Target: RNA polymerase sigma-70 factor from Sphingobacteriaceae

Target sequence: MSVKSLKSESEEYLILLVKEGDYTAFDELYNRHWSALYGMAYNILRDHSSSKDIVQDIFIWFWEHRDQWNLTSCKGYLLTAVRFKTANYIRANKARNEFYLGISQKDRAPIDESMLMEVRQLESLIHRITEELPERCREVFSMSRFEQLSNKEIAEKMNISEKTVEGHITAALKKMKEKLGKGNPILFFFF

Starting minibinder sequence: SSLLVLKLLSEGNFKEAFIKLVREKGVSRENVRSFMKEFADLLGVDDEDFIEEVARFWYKYLKTR

Predicted complex (target, then binder):
Amino acid sequence: MSVKSLKSESEEYLILLVKEGDYTAFDELYNRHWSALYGMAYNILRDHSSSKDIVQDIFIWFWEHRDQWNLTSCKGYLLTAVRFKTANYIRANKARNEFYLGISQKDRAPIDESMLMEVRQLESLIHRITEELPERCREVFSMSRFEQLSNKEIAEKMNISEKTVEGHITAALKKMKEKLGKGNPILFFFF
Amino acid sequence: SSLLVLKLLSEGNFKEAFIKLVREKGVSRENVRSFMKEFADLLGVDDEDFIEEVARFWYKYLKTR
């Protein structure tokens, strides 16, 4: 029996094979998604080792819990997972960063208040940054984050492709990251 | 339920799914925390302090809207 190529198979079929313990199907899902997940983590962490570890942890978890999945597509799940794990990593390493920078625990604000920006302050800052975006980018971002429209709904309303919508959102998030900095894990859930 | 959370995640993004579920159930600290825990569990995040901090942020956000 020759080695079966799974590169042309649907994601739904690969997920079914993974549930049956098929390592070749798992390797194919990994290869399809790894670069996007790594890029998302790296754009925030700017550290190859931690970004690689986060992506590996996601796929280990996905494999270990494979009997629980009833999905036709895993892309949305994987993208959400990398956001959550990256945010959690940043929070978990805040105390270590403060230690390396010589910040004593005596000088820290209480963890609840020091770890979270007030909602109104965050909204005001995000609004100000949004106004600095190019007009089309601002319009797409506002529909996505403030009006809570899906990419499909935005694409239909603006008569553009979903890929173009994703491009505008990516550009807006890059600008937000530049202005808000790397260490605020709440931004991933807000955005 | 976990099945509904997975379905919504596969169809969209976390924000859309989370807001929809919380608003349908009612915006309360308990509901926000419960759904955040469900999302975190499915994603392999078991840091309870992190989950609580994120849930508090989302409650404040949804309560003010």
């Amino acid at each position: 029996m020759s080695v079966k190529s799974l590169k042309s198979e649907s994601e739904e079929y690969l997920i079914l094979l993974v549930k049956e313990g098929d390592y070749t199907a798992f390797d194919e899902l990994y290869n399809r998604h790894w670069s996007a997940l790594y890029g998302m983590a790296y754009n925030i962490l700017r550290d190859h080792s931690s970004s690689k570890d986060i992506v590996q942890d996601i796929f280990i978890w996905f494999w270990e819990h494979r009997d629980q999945w009833n999905l036709t597509s895993c892309k949305g799940y994987l993208l959400t997972a990398v956001r959550f794990k990256t945010a959690n990593y940043i929070r978990a390493n805040k105390a270590r960063n403060e230690f390396y920078l010589g910040i004593s625990q005596k000088d820290r604000a209480p963890i609840d208040e020091s770890m979270l920006m007030e909602v109104r302050q965050l909204e005001s800052l995000i609004h100000r940054i949004t106004e600095e975006l190019p007009e089309r980018c601002r319009e797409v971002f506002s529909m996505s984050r403030f009006e809570q429209l899906s990419n499909k709904e935005i694409a239909e309303k603006m008569n553009i492709s979903e890929k173009t919508v994703e491009g505008h959102i990516t550009a807006a998030l890059k600008k937000m990251k530049e202005k808000l900095g790397k260490g605020n894990p709440i931004l991933f859930f807000f955005f | 339920s976990s099945l509904l959370v997975l379905k919504l995640l596969s169809e969209g993004n976390f924000k859309e799914a989370f807001i929809k579920l919380v608003r349908e159930k009612g915006v309360s600290r308990e509901n926000v925390r419960s759904f955040m825990k469900e999302f975190a569990d499915l994603l392999g995040v078991d840091d309870e302090d992190f989950i609580e901090e994120v849930a508090r942020f989302w409650y404040k956000y949804l309560k003010t809207r």

All structures and changes in binding described here came from computation, and none was measured.

## E16N

Given the swap E16N, the variant was expected to fall short of the starting design in binding the target. E16, in the binder's second helix, had made no consistent contact with the target, and with asparagine there the binder could not be placed reliably. The swap removed a negative charge and introduced a residue less suited to helices, so it may have unsettled the binder itself, but the contacts did not explain the result. The starting design remained the current lead.

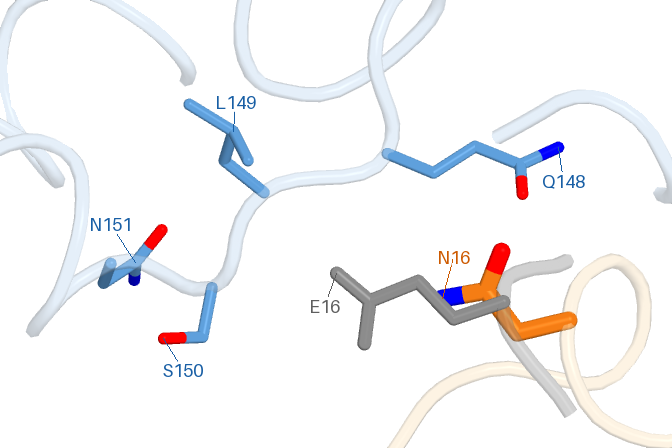
The E16N swap, with the old side chain in gray, the new one in orange, and target residues Q148, L149, S150 and N151 in blue. Dashes in these pictures mark polar contacts in a single prediction; the text counts only contacts that most of the models share.

## F57D

The swap modeled in this case was F57D, and it appeared to impair binding severely. In the current lead, F57 in the binder's fourth helix rested against target V119 and L122. The variant had no dependable binding position. Aspartate is short and charged, so it probably could neither reach these hydrophobic side chains nor tolerate being shielded from water beside them.

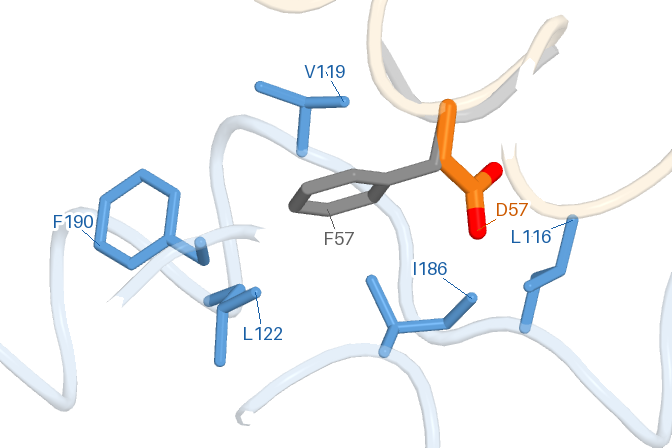
F57D laid onto the earlier design's pose, with target L116, V119, L122, I186 and F190.

## F14M and D47Y

The variant assessed here carried F14M and D47Y, and its predicted binding was far weaker than that of the current lead. F14 in the binder's second helix had lain against target T80 and F84, while D47, in a binder loop, had formed a salt bridge with target R91. Methionine replaced a rigid ring with a flexible chain, and tyrosine removed the charge that paired with the arginine. Either could have hurt, but the modeled complex was too uncertain to read, and the two effects could not be separated.

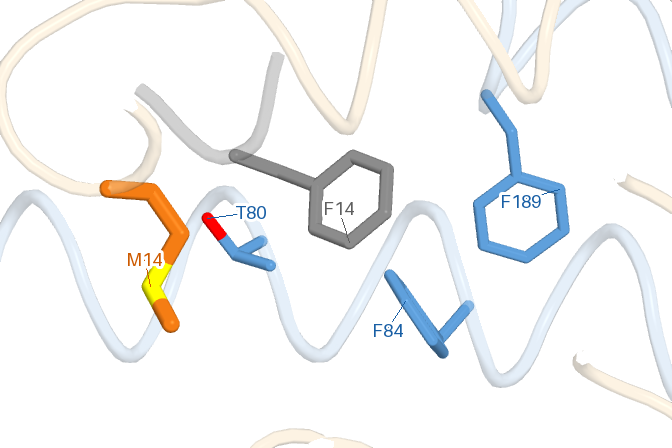
F14M superimposed on the earlier design's pose, with target T80, F84 and F189.

## F14V and E53K

Computational scoring placed the variant with F14V and E53K far below the current lead. No trustworthy arrangement of the two proteins emerged. Valine at binder position 14 was probably too short to cover target T80 and F84 as phenylalanine had. E53, in the binder's fourth helix, had both leaned on target R91 and formed a salt bridge with it, so lysine would have set one positive charge against another. The loss could not be assigned to either swap alone.

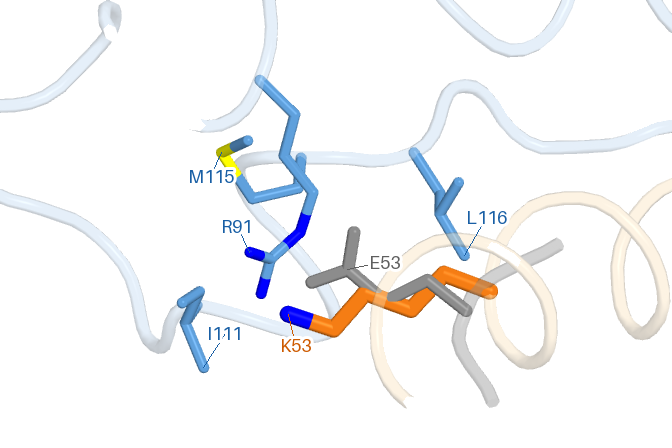
E53K laid onto the earlier design's pose, with target R91, I111, M115 and L116.

## F50I

By the model's reckoning, the F50I variant was a much weaker binder than the current lead. F50, in the binder's fourth helix, had sat against A87, N88 and R91 on a target helix, whereas the variant's position on the target was unresolved. Isoleucine is also hydrophobic, which suggested that shape mattered here. A flat ring can lie over a small alanine and along an arginine side chain in a way that a shorter, branched residue cannot.

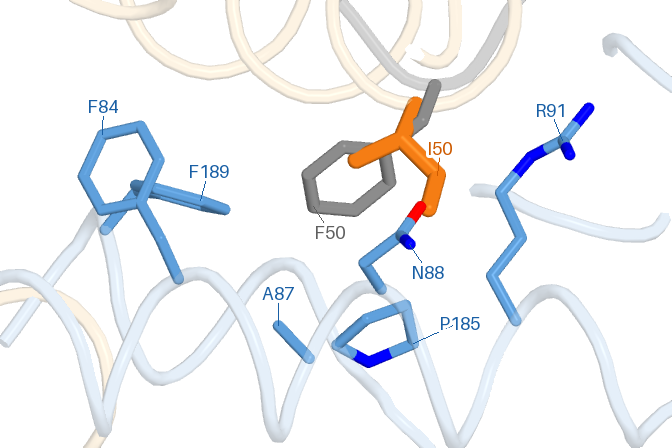
F50I overlaid on the earlier design's pose, with target residues including F84, A87, N88 and R91.

## S10N

Given S10N, the variant was expected to roughly equal the current lead in binding. S10, in the binder's first helix, had touched L71 in a target loop. Asparagine kept that contact and added hydrogen bonds to the backbone of target T72 and S73 and to the T72 side chain. Elsewhere, binder F57 lost contact with target L122. That loss, or the cost of taking polar groups out of water, may have offset the new bonds. The swap was not kept.

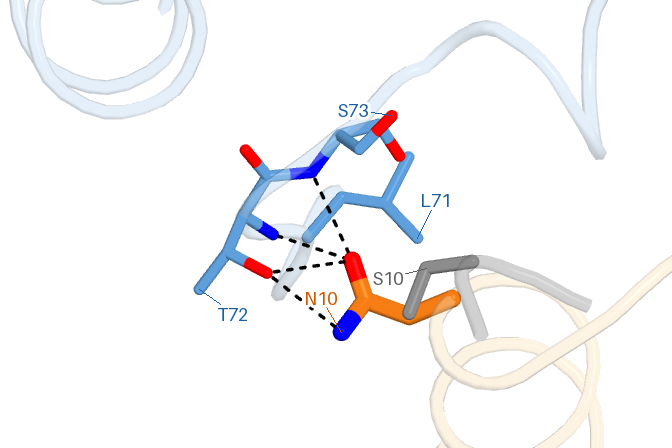
S10N beside target L71, T72 and S73.

## I19S and V54M

I19S and V54M were modeled together, and they appeared to enhance binding greatly. Position 19, in the binder's second helix, had no lasting target contact as either isoleucine or serine. In the fourth helix, V54 had only grazed target I186, while the longer methionine settled against both I186 and F189.

Elsewhere, binder L9 gained a hydrogen bond between its backbone and that of target Y77, binder K15 gained a salt bridge with target E123, and binder V45 lost contact with target F84. Better filling of a hydrophobic patch by M54 was a plausible explanation, although neither swap was tested alone. This variant became the current lead, and both swaps were carried forward.

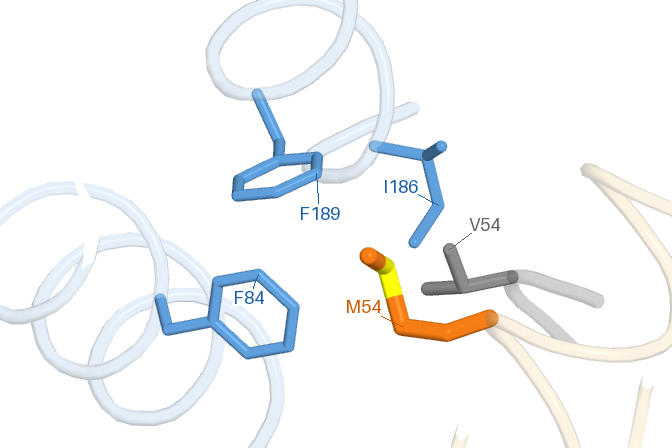
V54M with target F84, I186 and F189.

## F14Y

The next variant assessed was F14Y, and its computed binding was far weaker than that of the current lead. Binder F14 had been nestled among target T80, F84 and F189, and with tyrosine the model found no convincing fit. The two residues differ only by a hydroxyl group, so the likely reason was that this largely hydrophobic site lacked the room or a hydrogen-bond partner for it.

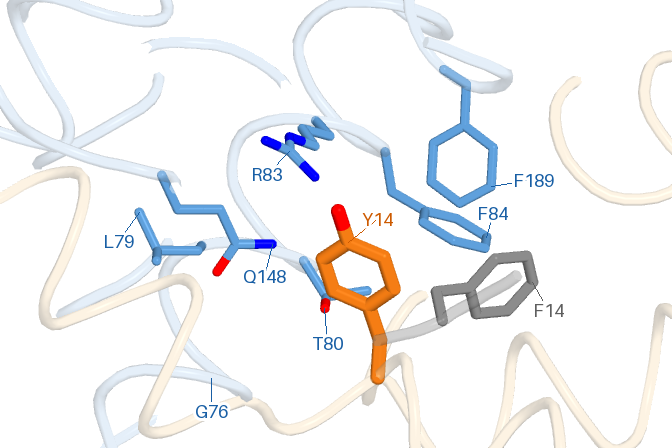
F14Y laid onto the earlier design's pose, with target residues including T80, R83, F84 and F189.

## K15S

Scoring of K15S put its predicted binding far below that of the current lead. K15, in the binder's second helix, had formed a salt bridge with target E123, and the variant could not be positioned with any certainty. Serine has neither the charge nor the reach for that pairing, and it also supports helices less well than lysine. The damage could therefore have come from the interface, the binder's own fold, or both.

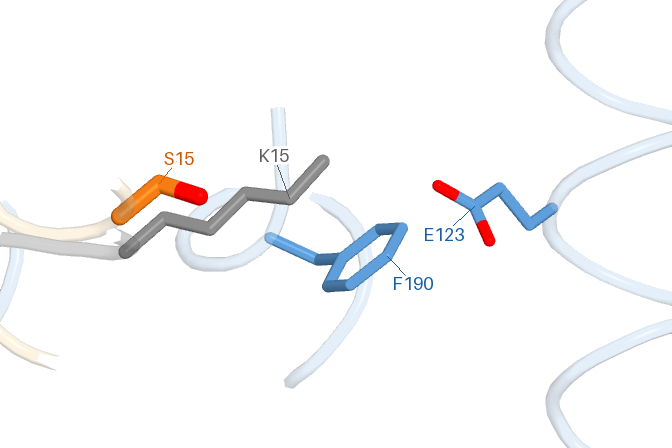
K15S superimposed on the earlier design's pose, with target E123 and F190.

## L3D

The model judged the L3D variant a stronger binder than the current lead. Position 3, near the beginning of the binder's first helix, only brushed target N70 before and after the swap. The contacts changed elsewhere: binder S10 gained hydrogen bonds to the backbone of target T72 and S73, while binder L9 lost its backbone bond with target Y77 and its contact with T80. The salt bridge from binder K15 to target E123 also disappeared, which suggested that the bridge itself was dispensable.

Aspartate often stabilizes the first turn of a helix and may have helped this one sit differently, though its own contacts did not account for the gain. The variant became the current lead, carrying L3D, I19S and V54M.

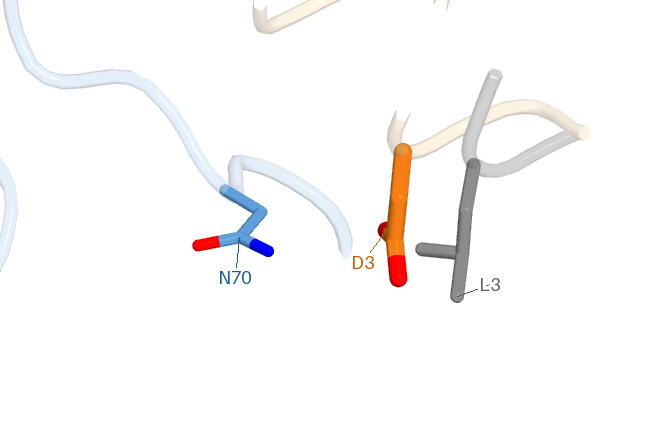
L3D next to target N70.

## L43P

With L43P, the variant was expected to fall far short of the current lead in binding. L43, in the binder's third helix, had fitted among target Y77, T80, A81 and F84. Of these, proline kept only A81, and it also touched target K85 and made a backbone hydrogen bond to it.

The surroundings rearranged as well. Binder F39 and A40 met target F84, and binder L42 came to rest on target Y77. However, binder L9 left Y77, and the hydrogen bonds from binder S10 to target T72 and from binder G44 to target K85 were lost. Proline probably both underfilled the site and distorted the end of the helix.

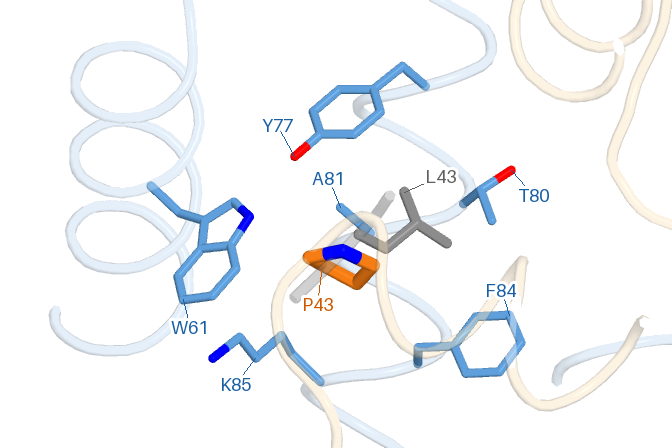
L43P with target W61, Y77, T80, A81, F84 and K85.

## M36L and G44V

The pair modeled in this case was M36L and G44V, and it appeared to weaken binding sharply. M36, in the binder's third helix, had contacted target F84, and G44, in the following loop, had hydrogen-bonded through its backbone to target K85. The variant gave no reliable complex. Glycine permits backbone angles that valine resists, so the loop may have been strained, and leucine may have fitted F84 less well than flexible methionine. The share of each swap remained unknown.

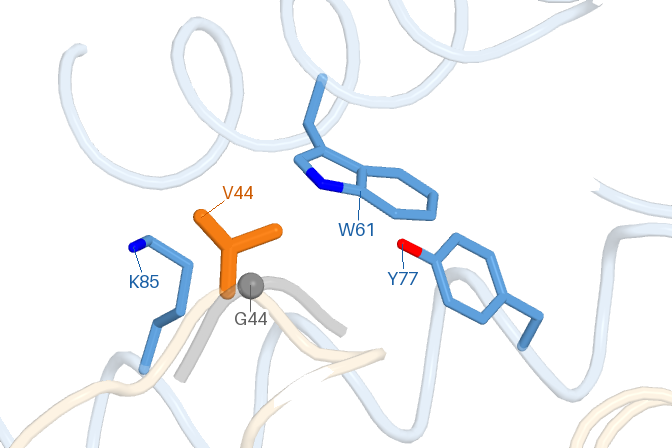
G44V with target W61, Y77 and K85.

## M54S and K60L

Here the variant under assessment combined M54S and K60L, and its predicted binding was about on par with that of the current lead. Both positions lay in the binder's fourth helix. M54 had pressed against target F84 and F189, whereas serine made no persistent contact. K60 had scarcely reached target L116, whereas leucine engaged M115, L116 and V119. Binder F50 also gained contact with target F84, and binder R56 came close to the likewise positive target R108. Hydrophobic contact gained at one site may have balanced that lost at the other. Neither swap was kept.

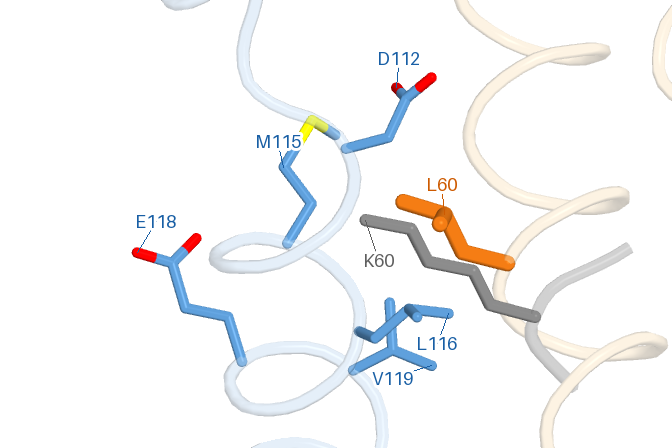
K60L with target D112, M115, L116, E118 and V119.

## F14L and F57V

Computational scoring placed the variant with F14L and F57V below the current lead. Leucine at binder position 14 preserved the contacts with target T80 and F84. Valine at position 57 kept none of those that phenylalanine had made with target V119, I186 and F190. Binder V45 and F50 gained contacts with target N88 and F84, respectively, but binder S10 lost its hydrogen bonds to the target loop. Together with F57D, this suggested that position 57 needed a large hydrophobic side chain, although F14L could also have contributed.

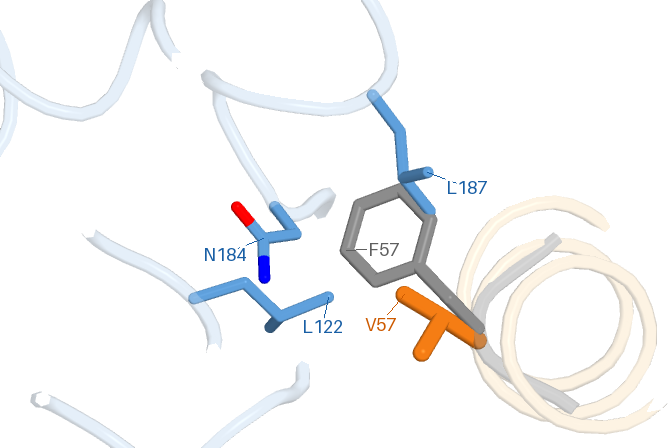
F57V, with the old binder laid onto the new pose, and target L122, N184 and L187.

## L43R

By the model's estimate, the L43R variant was a far weaker binder than the current lead. Binder L43 had been enclosed by target Y77, T80, A81 and F84, and with arginine no credible binding mode was found. A long, charged side chain was probably hard to bury there. As with proline, the result pointed to a site suited to leucine's size and hydrophobic character.

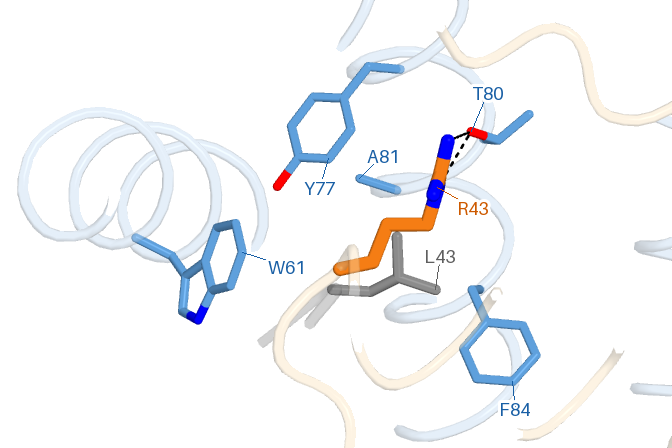
L43R with target W61, Y77, T80, A81 and F84.

## Final design and target preferences

The best design overall carried L3D, I19S and V54M. It was predicted to bind far better than the starting design, and its interface was modeled with confidence.

Final sequence: SSDLVLKLLSEGNFKEAFSKLVREKGVSRENVRSFMKEFADLLGVDDEDFIEEMARFWYKYLKTR

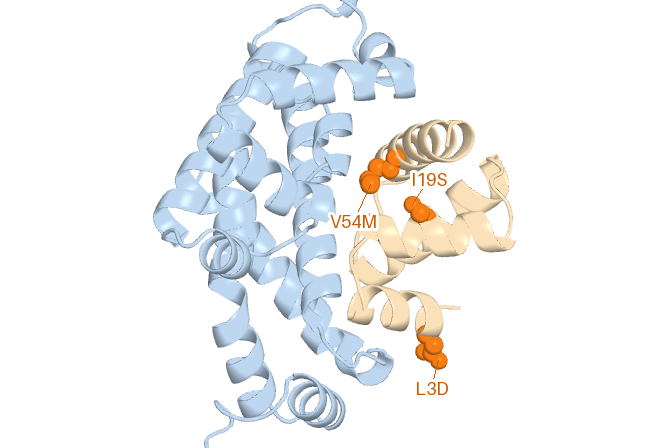
The whole final complex, with the target in pale blue, the binder in pale orange, and the side chains that differ from the start as orange spheres.

The predictions favored a binder that covered the target helix running from Y77 to R91 with closely fitting hydrophobic side chains: phenylalanine at binder positions 14 and 50 and leucine at 43, with M36 alongside. They also favored large hydrophobic residues on the binder's fourth helix, with M54 against target F84 and F189, and F57 against target V119, I186 and F190. Leucine at binder position 60 offered a possible alternative contact, though it was tried only together with M54S.

Around this core, the favored design paired acidic binder residues D47 and E53 with target R91. It also had hydrogen bonds from binder S10 to the backbone of target T72 and S73, and from the backbone of binder G44 to target K85. Aspartate was preferred to leucine at binder position 3, and lysine to serine at 15, although neither made a firm target contact in the final complex.

The predictions disfavored a charge in the hydrophobic sites at binder positions 43 and 57, proline at 43, an added hydroxyl at 14, and a branched residue in place of the ring at 50. Removing the acidic partners of target R91 or replacing binder G44 also looked unfavorable, but that evidence came only from paired swaps.